# Problems on a Minibinder for Mini-ribonuclease 3

The target is Mini-ribonuclease 3 from an unclassified member of the Lachnospiraceae.

Target sequence: MEESRLRTYSPQTLAFLGDAVYSMHIRDYVVRTANCAAHKLHSKTIRYVSAKAQAQAIDAMREQLTEEEEDIFRRGMNTKTANSAKNASLEDYHKATGFEALVGWLHLKGEDERIVELVEKAIEINGKI

Starting design, a 63-residue minibinder and the first reference: NDDEDEELMKELGDLTRKFERENSIILEGIRANGASRESRRQLRELFRDYRDRFVEIIEKMRS

Computed backbone of the complex, before any changes:
């Protein structure tokens, strides 16, 4: 995909993709580490995929982002949507949206190794099982 | 138009649910039998296919 075309994707679209991609990576971690049956994954993954957890993760790793990654994060964080997660602050919601937009953008670029790096950092920050 | 956009957004949601289900099936196999060269290949193919189909749907919406 052309880089210029990729830049025209809305932050909301990127975050939608990133939410799914990130959740799948976290599920893989939980399955491998906790030997958790697939139907029980929701309760085991919430500690990592909630808006609060994602906001904490991105806060702790933000200085490790490249300049381009920081830009995508900020664009996602600055989305116009006022809808927030039921139990999340507006700030946590915006940060989580930025983090998910970053993951979605990396996925579209095929930067799979970078996604794994960010996921590993997030797991360390939110606490290994 | 609005009808096409609504249909494409429905397709996006349907796509994501399909890939989440397929992801769960592969992960259950990993839990039961351990990770393997085959299961790693299946995960890579799943993520690549998800990306490709996601892009197809979005590009239809923007045309």
């Amino acid at each position: 995909m052309e880089e210029s075309r990729l830049r025209t994707y809305s932050p909301q679209t990127l975050a939608f993709l990133g939410d799914a991609v990130y959740s799948m990576h976290i599920r893989d971690y939980v399955v491998r580490t906790a030997n958790c049956a697939a139907h029980k994954l929701h309760s085991k993954t919430i500690r990592y995929v909630s808006a609060k957890a994602q906001a904490q993760a991105i806060d702790a790793m933000r200085e490790q982002l490249t300049e381009e990654e920081e830009d995508i994060f900020r664009r996602g964080m600055n989305t116009k949507t006022a809808n927030s997660a039921k139990n999340a602050s507006l700030e946590d919601y915006h940060k989580a949206t930025g983090f998910e937009a970053l993951v979605g953008w990396l996925h579209l670029k095929g930067e799979d190794e970078r996604i794994v790096e960010l996921v590993e950092k997030a797991i360390e920050i939110n606490g290994k099982i | 138009n609005d009808d096409e956009d609504e249909e494409l957004m429905k397709e996006l949601g349907d796509l994501t649910r399909k890939f989440e289900r397929e992801n769960s099936i592969i992960l259950e196999g990993i839990r039961a039998n351990g990770a393997s060269r085959e299961s790693r290949r299946q995960l890579r193919e799943l993520f690549r296919d998800y990306r490709d189909r996601f892009v197809e749907i979005i590009e239809k919406m923007r045309s």

Structures and outcomes alike are computed here, from predicted complexes judged at the binding interface; none is measured.

## Helix 2 of the binder, from Y50 to R62

Problem 1. R51Y and I58L are made together in binder helix 2. Would this pair of substitutions likely compromise the binder's predicted hold on the target?

Solution. Yes, the predicted hold is heavily compromised, and the reference stays as it was. In the reference, the binder's R51 lies against the target's H107 and L108, while I58 sits against Y9 and T13. With both changed, the model no longer settles on a placement for either residue. Tyrosine lacks arginine's charge and flexible length, which may matter beside H107 and L108, but the pair cannot say which substitution does the harm.

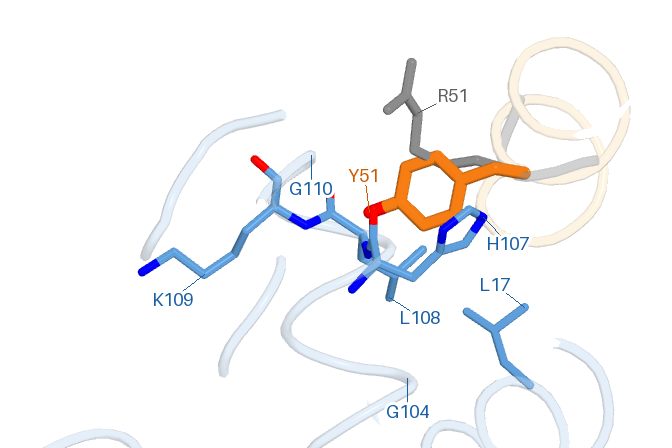
Close-up of R51Y laid onto the earlier design's pose, with the old side chain gray, the new one orange, and the target's L17, G104, H107, L108, K109 and G110 blue. In every panel, a dashed line is a polar contact in that particular model; some don't hold up in repeat predictions, and the text doesn't count them.

Problem 2. True or false: Y50L, in the middle of binder helix 2, would cost the binder some of its predicted binding.

Solution. True; the variant is predicted to bind worse, and it is set aside. The binder's Y50 covers the target's L17, A20 and V21, whereas L50 keeps only L17. Nearby, the binder's F54 gains contact with the target's Y9 but gives up F16. A likely reason is size: leucine is smaller than tyrosine and covers less of this surface.

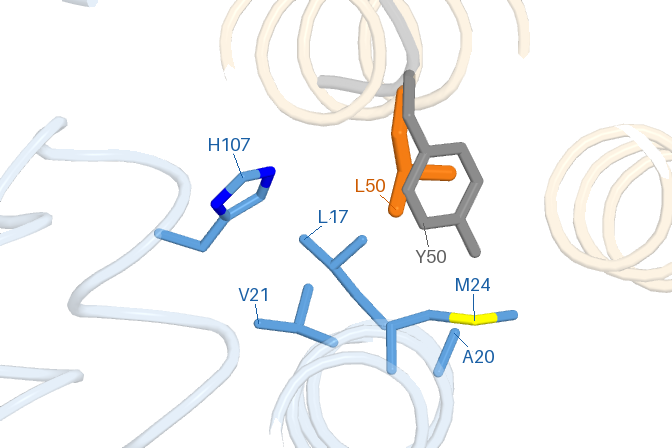
Close-up of Y50L, showing the target's L17, A20, V21, M24 and H107.

Problem 3. Should R62S, near the end of binder helix 2, be avoided?

Solution. Yes, predicted binding drops sharply, and the reference is unchanged. The binder's R62 hydrogen-bonds to the target's T8 and lies against Y9, despite sitting close to R5, which carries the same charge. The variant gives no dependable position for S62. Serine is polar but short, so it probably cannot span the same distance to T8 and Y9.

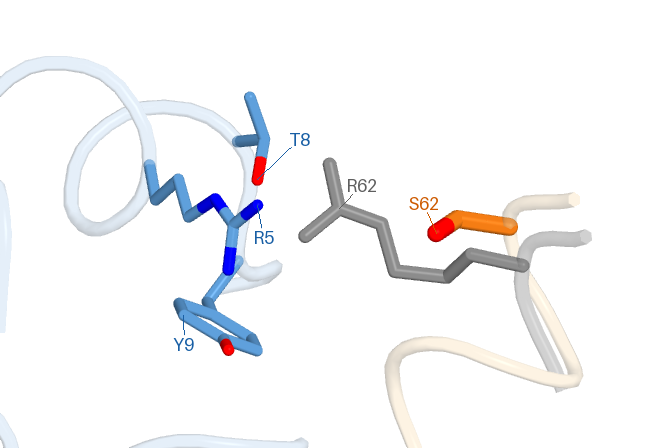
Close-up of R62S, showing the target's R5, T8 and Y9.

## Helix 1 of the binder, with F47 across from it

Problem 4. L12E in helix 1 and F47L in helix 2 are made together. Can you please tell me, is this variant predicted to be better than, worse than, or the same as the reference for binding the target?

Solution. Worse, by a large computed margin, so the reference carries on. The binder's L12 rests on the target's F16. Its F47 reaches V21, M24, H25 and H107, and its backbone also hydrogen-bonds to H107. Neither new residue is placed with confidence. L12E sets a charge against greasy F16, a plausible fault, but F47L also removes an aromatic ring, and the two effects are not separated.

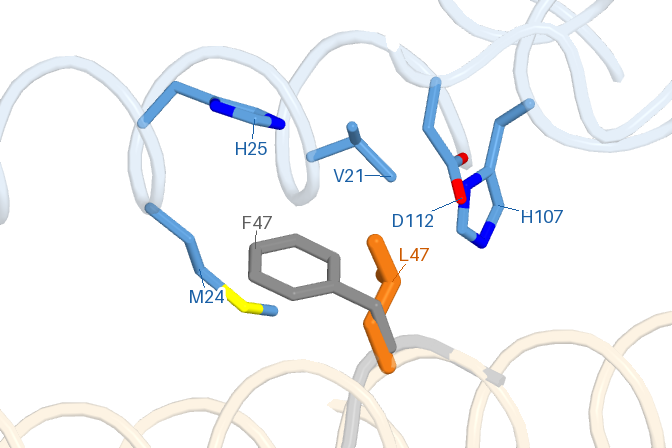
Close-up of F47L laid onto the earlier design's pose, showing the target's V21, M24, H25, H107 and D112.

Problem 5. I30Y and R31S change neighbors in binder helix 1. Would the pair be a gain or a loss for predicted binding to the target?

Solution. A loss, and a large one; neither substitution is kept. The binder's I30 touches the target's V31, and Y30 touches both V31 and R32, so that position gains a contact. R31 lies against V31 and A37, but S31 makes only faint contact with V31 and C36. The shorter serine may explain part of the loss, though the pair leaves each share unknown.

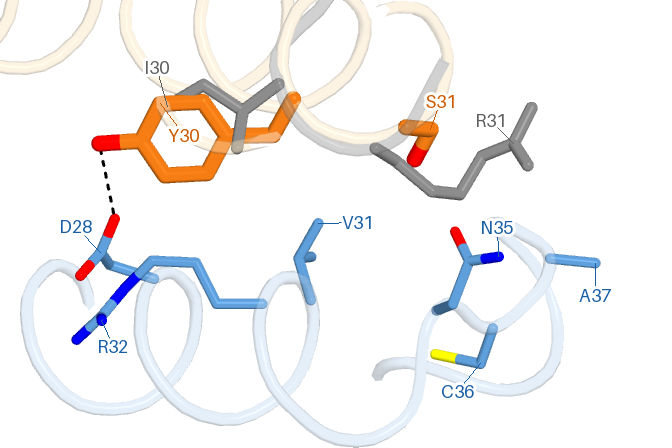
Close-up of I30Y and R31S, showing the target's D28, V31, R32, N35, C36 and A37.

Problem 6. Does the F19W variant, changed in binder helix 1, still hold onto the target as well as before in the prediction?

Solution. No, it is predicted to hold on far less well, and the reference keeps F19. That phenylalanine sits against the target's M24. W19 is also aromatic, yet its position in the model cannot be trusted. Since aromatic character is retained, the larger size of tryptophan is the likelier problem.

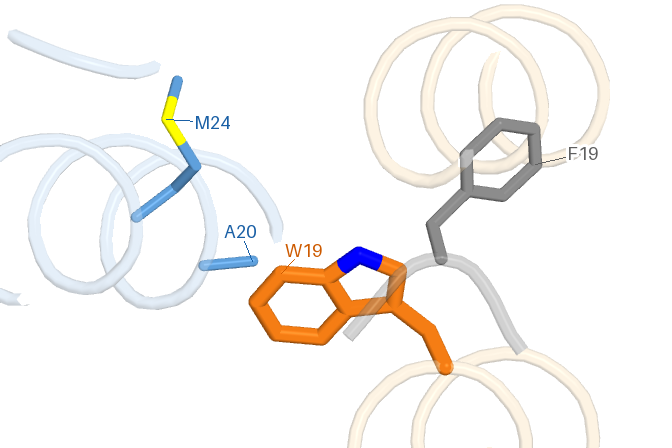
Close-up of F19W, showing the target's A20 and M24.

## The ends of helix 2, near R5 and H107

Problem 7. Would R62E likely compromise the binder's predicted hold on the target?

Solution. Yes, severely, according to the prediction, and the reference remains in place. The substitution puts a negative charge near the target's R5, where the binder's R62 had a like charge. On charge alone that looks attractive, yet E62 finds no reliable position. Glutamate is also shorter than arginine, so lost reach toward T8 and Y9 may outweigh the better charge match, a reading that suits R62S too.

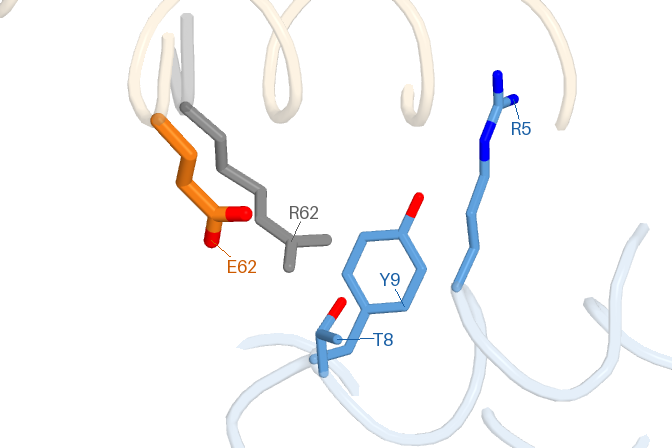
Close-up of R62E, showing the target's R5, T8 and Y9.

Problem 8. True or false: R51H, a single substitution in binder helix 2, would cost the binder some of its predicted binding.

Solution. True; much of the predicted binding is lost, and R51 stays. This residue lies along the target's H107 and L108, and H51 has no settled place there. Histidine is shorter than arginine and less reliably charged, either of which could matter. Here the loss belongs to position 51 alone.

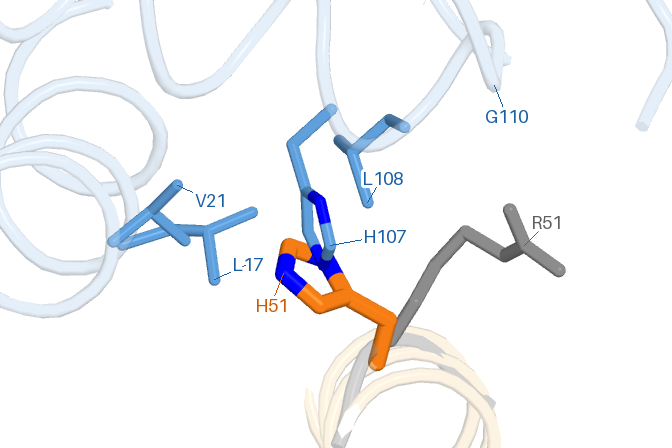
Close-up of R51H laid onto the earlier design's pose, showing the target's L17, V21, H107, L108 and G110.

Problem 9. Should V55I, in binder helix 2, be avoided?

Solution. No, it improves predicted binding, and the variant becomes the new reference. The binder's V55 touches the target's M1; I55 keeps that contact and adds L108. Isoleucine is slightly larger than valine and just as greasy, so the likely benefit is fuller cover of two greasy target residues.

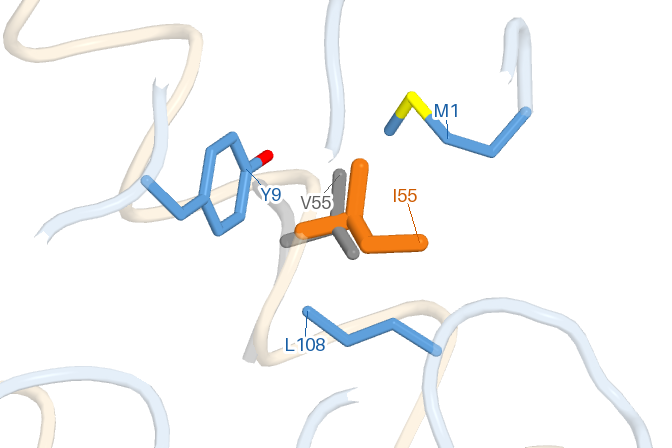
Close-up of V55I, showing the target's M1, Y9 and L108.

Problem 10. R51L and R62H are now added to the reference carrying I55. Can you please tell me, is this variant predicted to be better than, worse than, or the same as that reference?

Solution. Worse, with a large predicted drop, so the I55 design stays the reference. The binder's R51 had been against the target's H107 and L108, and R62 against Y9 with a hydrogen bond to T8. Neither L51 nor H62 is confidently placed. Both substitutions remove a long, charged side chain, a probable weakness, but their contributions cannot be divided.

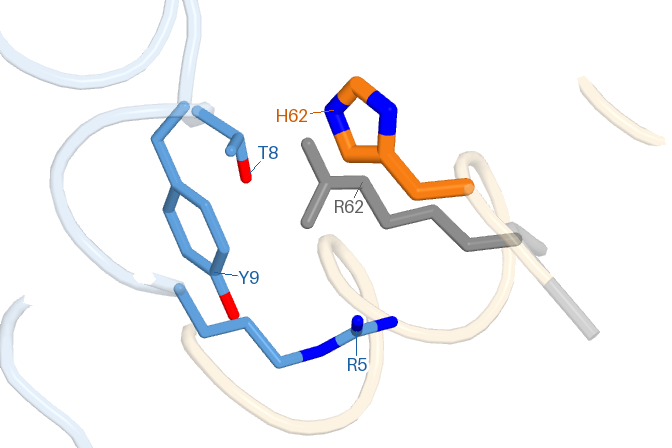
Close-up of R62H laid onto the earlier design's pose, showing the target's R5, T8 and Y9.

## Both helices, from F16 to H107

Problem 11. Would T16V in helix 1 together with R51Q in helix 2 be a gain or a loss for predicted binding to the target?

Solution. A loss, again large, and the reference does not move. The binder's T16 sits on the target's F16, and R51 on H107 and L108; the model is unsure where V16 and Q51 go. Glutamine is polar but shorter than arginine and uncharged, which may hurt at position 51. T16V could contribute as well.

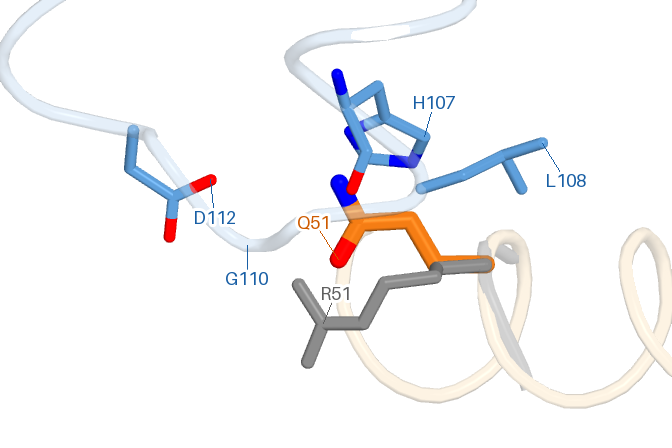
Close-up of R51Q laid onto the earlier design's pose, showing the target's H107, L108, G110 and D112.

Problem 12. Does the Y50F variant still hold onto the target as well as before in the prediction?

Solution. No, it is predicted to hold on far less well, and Y50 is retained. In the current reference this tyrosine covers the target's L17, A20, V21 and M24, and F50 has no trustworthy placement. The substitution removes only a hydroxyl group. No hydrogen bond from Y50 to the target is seen, so the contacts do not explain so large a loss.

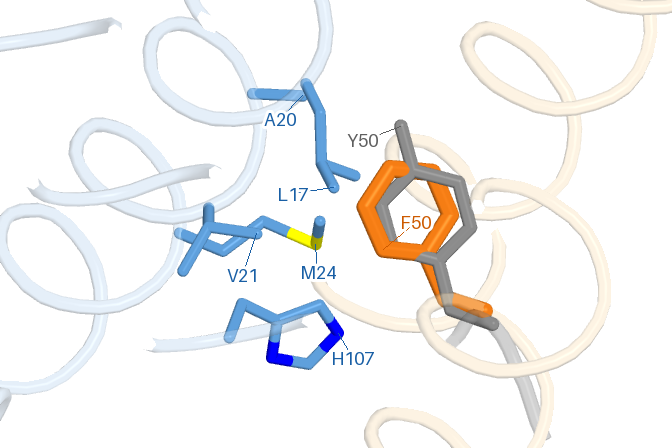
Close-up of Y50F laid onto the earlier design's pose, showing the target's L17, A20, V21, M24 and H107.

Problem 13. Would L12Y and R62F, made together, likely compromise the binder's predicted hold on the target?

Solution. Yes, the computed hold falls away badly, and the reference stands. The binder's L12 had rested on the target's F16, while R62 had paired contact with Y9 and a hydrogen bond to T8. Neither Y12 nor F62 settles. Phenylalanine cannot make a side-chain hydrogen bond to T8, a likely cost, though L12Y may share the blame.

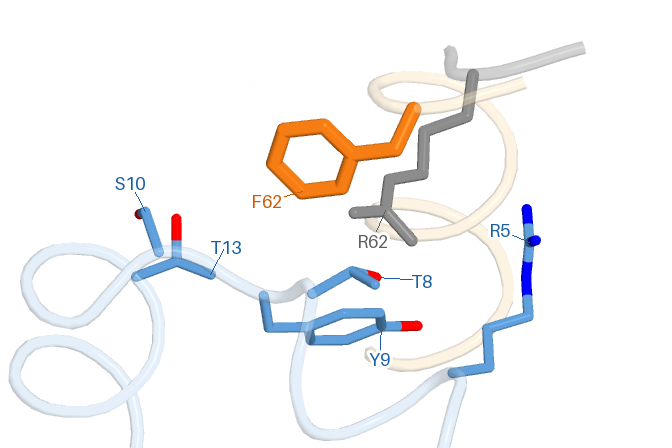
Close-up of R62F laid onto the earlier design's pose, showing the target's R5, T8, Y9, S10 and T13.

Problem 14. True or false: L27R in helix 1 with R51I in helix 2 would cost the binder some of its predicted binding.

Solution. True; the predicted loss is large, and both substitutions are dropped. The binder's L27 lies against the target's R27, D28 and V31, and R51 against H107 and L108. Both replacements lack a clear position. L27R brings a positive charge toward the target's own R27, which may repel it, but R51I changes a sensitive position at the same time.

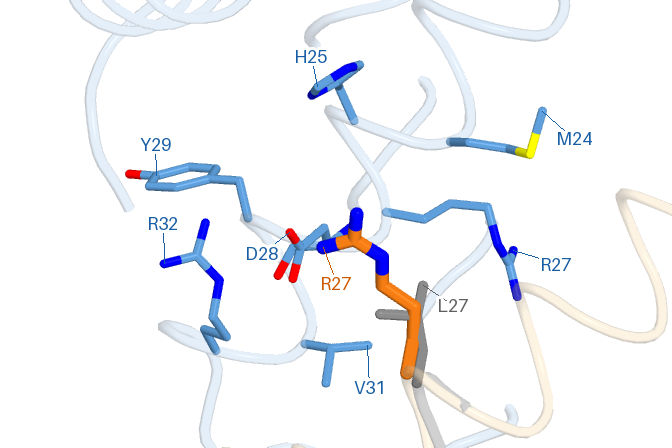
Close-up of L27R laid onto the earlier design's pose, showing the target's M24, H25, R27, D28, Y29, V31 and R32.

Problem 15. Should G13I in helix 1, combined with R51Y in helix 2, be avoided?

Solution. Yes, predicted binding falls steeply, and the reference is kept. The binder's G13 only grazes the target's F16, whereas R51 has fuller contact with H107 and L108. I13 and Y51 are both left without a firm position. Isoleucine is much bulkier than glycine and may crowd helix 1, but R51Y may be just as responsible.

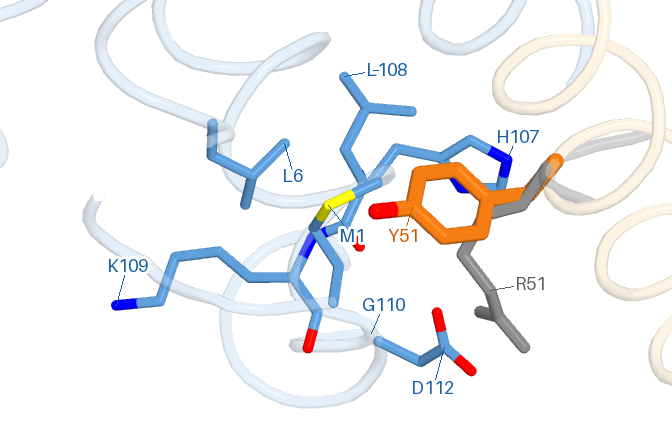
Close-up of R51Y laid onto the earlier design's pose, showing the target's M1, L6, H107, L108, K109, G110 and D112.

Problem 16. E20N and I30V are both made in binder helix 1. Can you please tell me, is this variant predicted to be better than, worse than, or the same as the reference?

Solution. Worse, and far worse by the prediction, so E20 and I30 remain. The binder's E20 is only lightly in touch with the target's A20 and M24, while I30 lies on V31. The model commits to no position for N20 or V30. Valine is smaller than isoleucine and may cover V31 less well, but that modest change hardly accounts for the size of the drop.

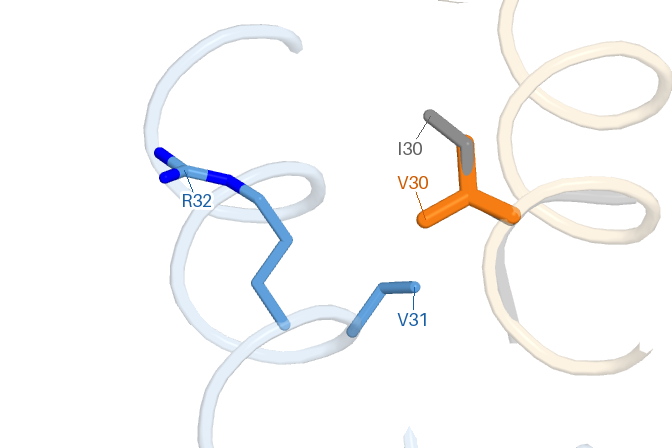
Close-up of I30V laid onto the earlier design's pose, showing the target's V31 and R32.

Problem 17. Would F54Y, in binder helix 2, be a gain or a loss for predicted binding to the target?

Solution. A loss, and a large one, leaving the reference with F54. That phenylalanine lies against the target's T13, F16 and L17; Y54 has no position the model supports. The substitution adds a single hydroxyl group, and a likely reading is that this polar group is unwelcome beside greasy F16 and L17.

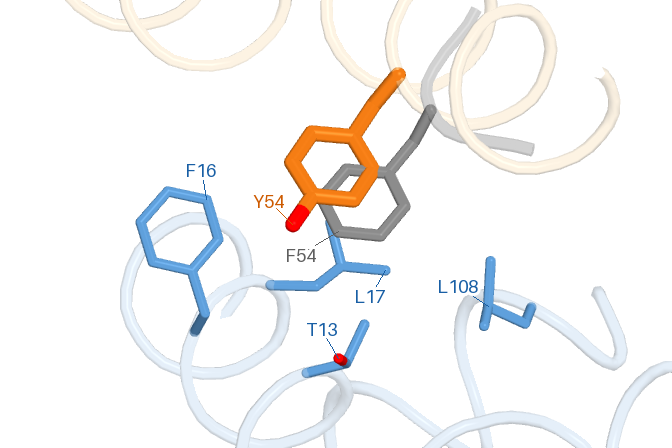
Close-up of F54Y, showing the target's T13, F16, L17 and L108.

## Helix 1 near M24, R27 and F16

Problem 18. N23H and S24D change neighbors in binder helix 1. Does this variant still hold onto the target as well as before in the prediction?

Solution. Yes, and even better, so the reference now carries H23 and D24 as well as I55. The binder's H23 keeps N23's contact with the target's M24. S24 had only brushed the target's R27, but D24 forms a salt bridge with it. Elsewhere, the binder's F47 loses its contact with V21. The attraction between opposite charges is a likely source of the gain, though N23H is not tested apart from it.

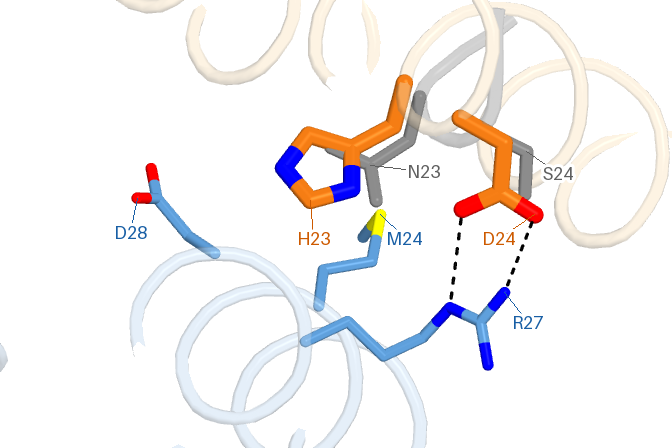
Close-up of N23H and S24D, showing the target's M24, R27 and D28.

Problem 19. Would M9R, early in binder helix 1, likely compromise the binder's predicted hold on the target?

Solution. Unlikely; the predicted hold stays about the same, and the reference keeps M9. That methionine touches the target's F16, whereas R9 has no lasting contact with the target. The binder's D24 picks up a contact with A38. The other residues around F16 probably make the methionine's contribution dispensable.

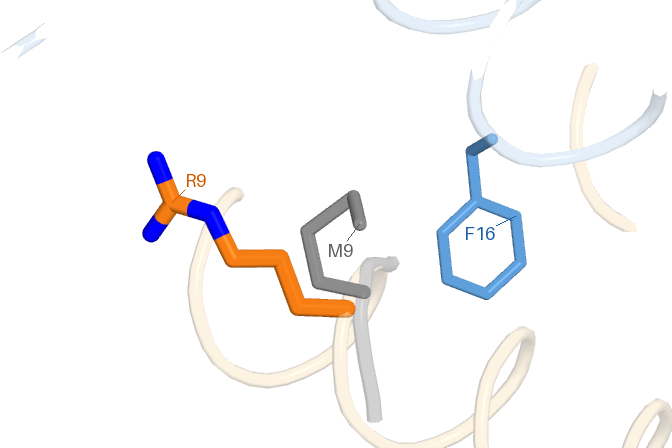
Close-up of M9R, showing the target's F16.

## The final complex

The overall best is the reference carrying V55I, N23H and S24D, predicted to be far better than the starting design.

Final design: NDDEDEELMKELGDLTRKFEREHDIILEGIRANGASRESRRQLRELFRDYRDRFIEIIEKMRS

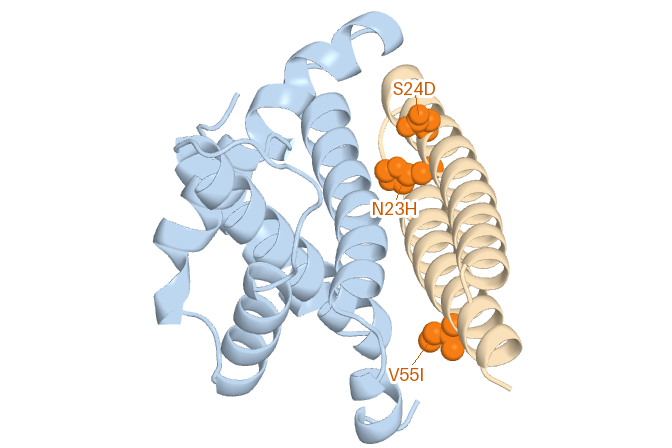
The whole final complex, with the target pale blue, the binder pale orange, and the side chains that differ from the start shown as orange spheres.

## What this target wants from a binder

The predictions favor a binder whose helix 2 carries a closely fitted stripe. At position 50 they favor tyrosine over leucine or phenylalanine, against the target's L17, A20, V21 and M24. At position 54 they favor phenylalanine, without an added hydroxyl, against T13, F16 and L17. At position 55, isoleucine's extra bulk is favored over valine, beside M1 and L108.

Arginine is favored at both 51 and 62. Histidine alone fails at 51, beside H107 and L108; tyrosine, leucine, glutamine and isoleucine fail there only in company with other substitutions. At 62, serine and glutamate each fail alone, and histidine and phenylalanine fail in pairs. Long side chains that can hydrogen-bond to T8 and lie against Y9 look preferable to a simple charge match with R5.

On helix 1, phenylalanine at 19 is favored over tryptophan near M24. An acidic residue at 24, facing the target's R27, looks promising, though its gain arrived together with histidine at 23. Position 9 appears tolerant, since arginine does about as well as methionine there.

Other lessons stay tentative. Greasy residues at 12, 27, 30 and 47 fit their surroundings, but each was altered only alongside another residue; the same holds for T16, E20 and R31. What the predictions advise against most clearly is altering Y50, R51, F54, R62 or F19 on the strength of a superficial resemblance: even small changes there are expected to be costly.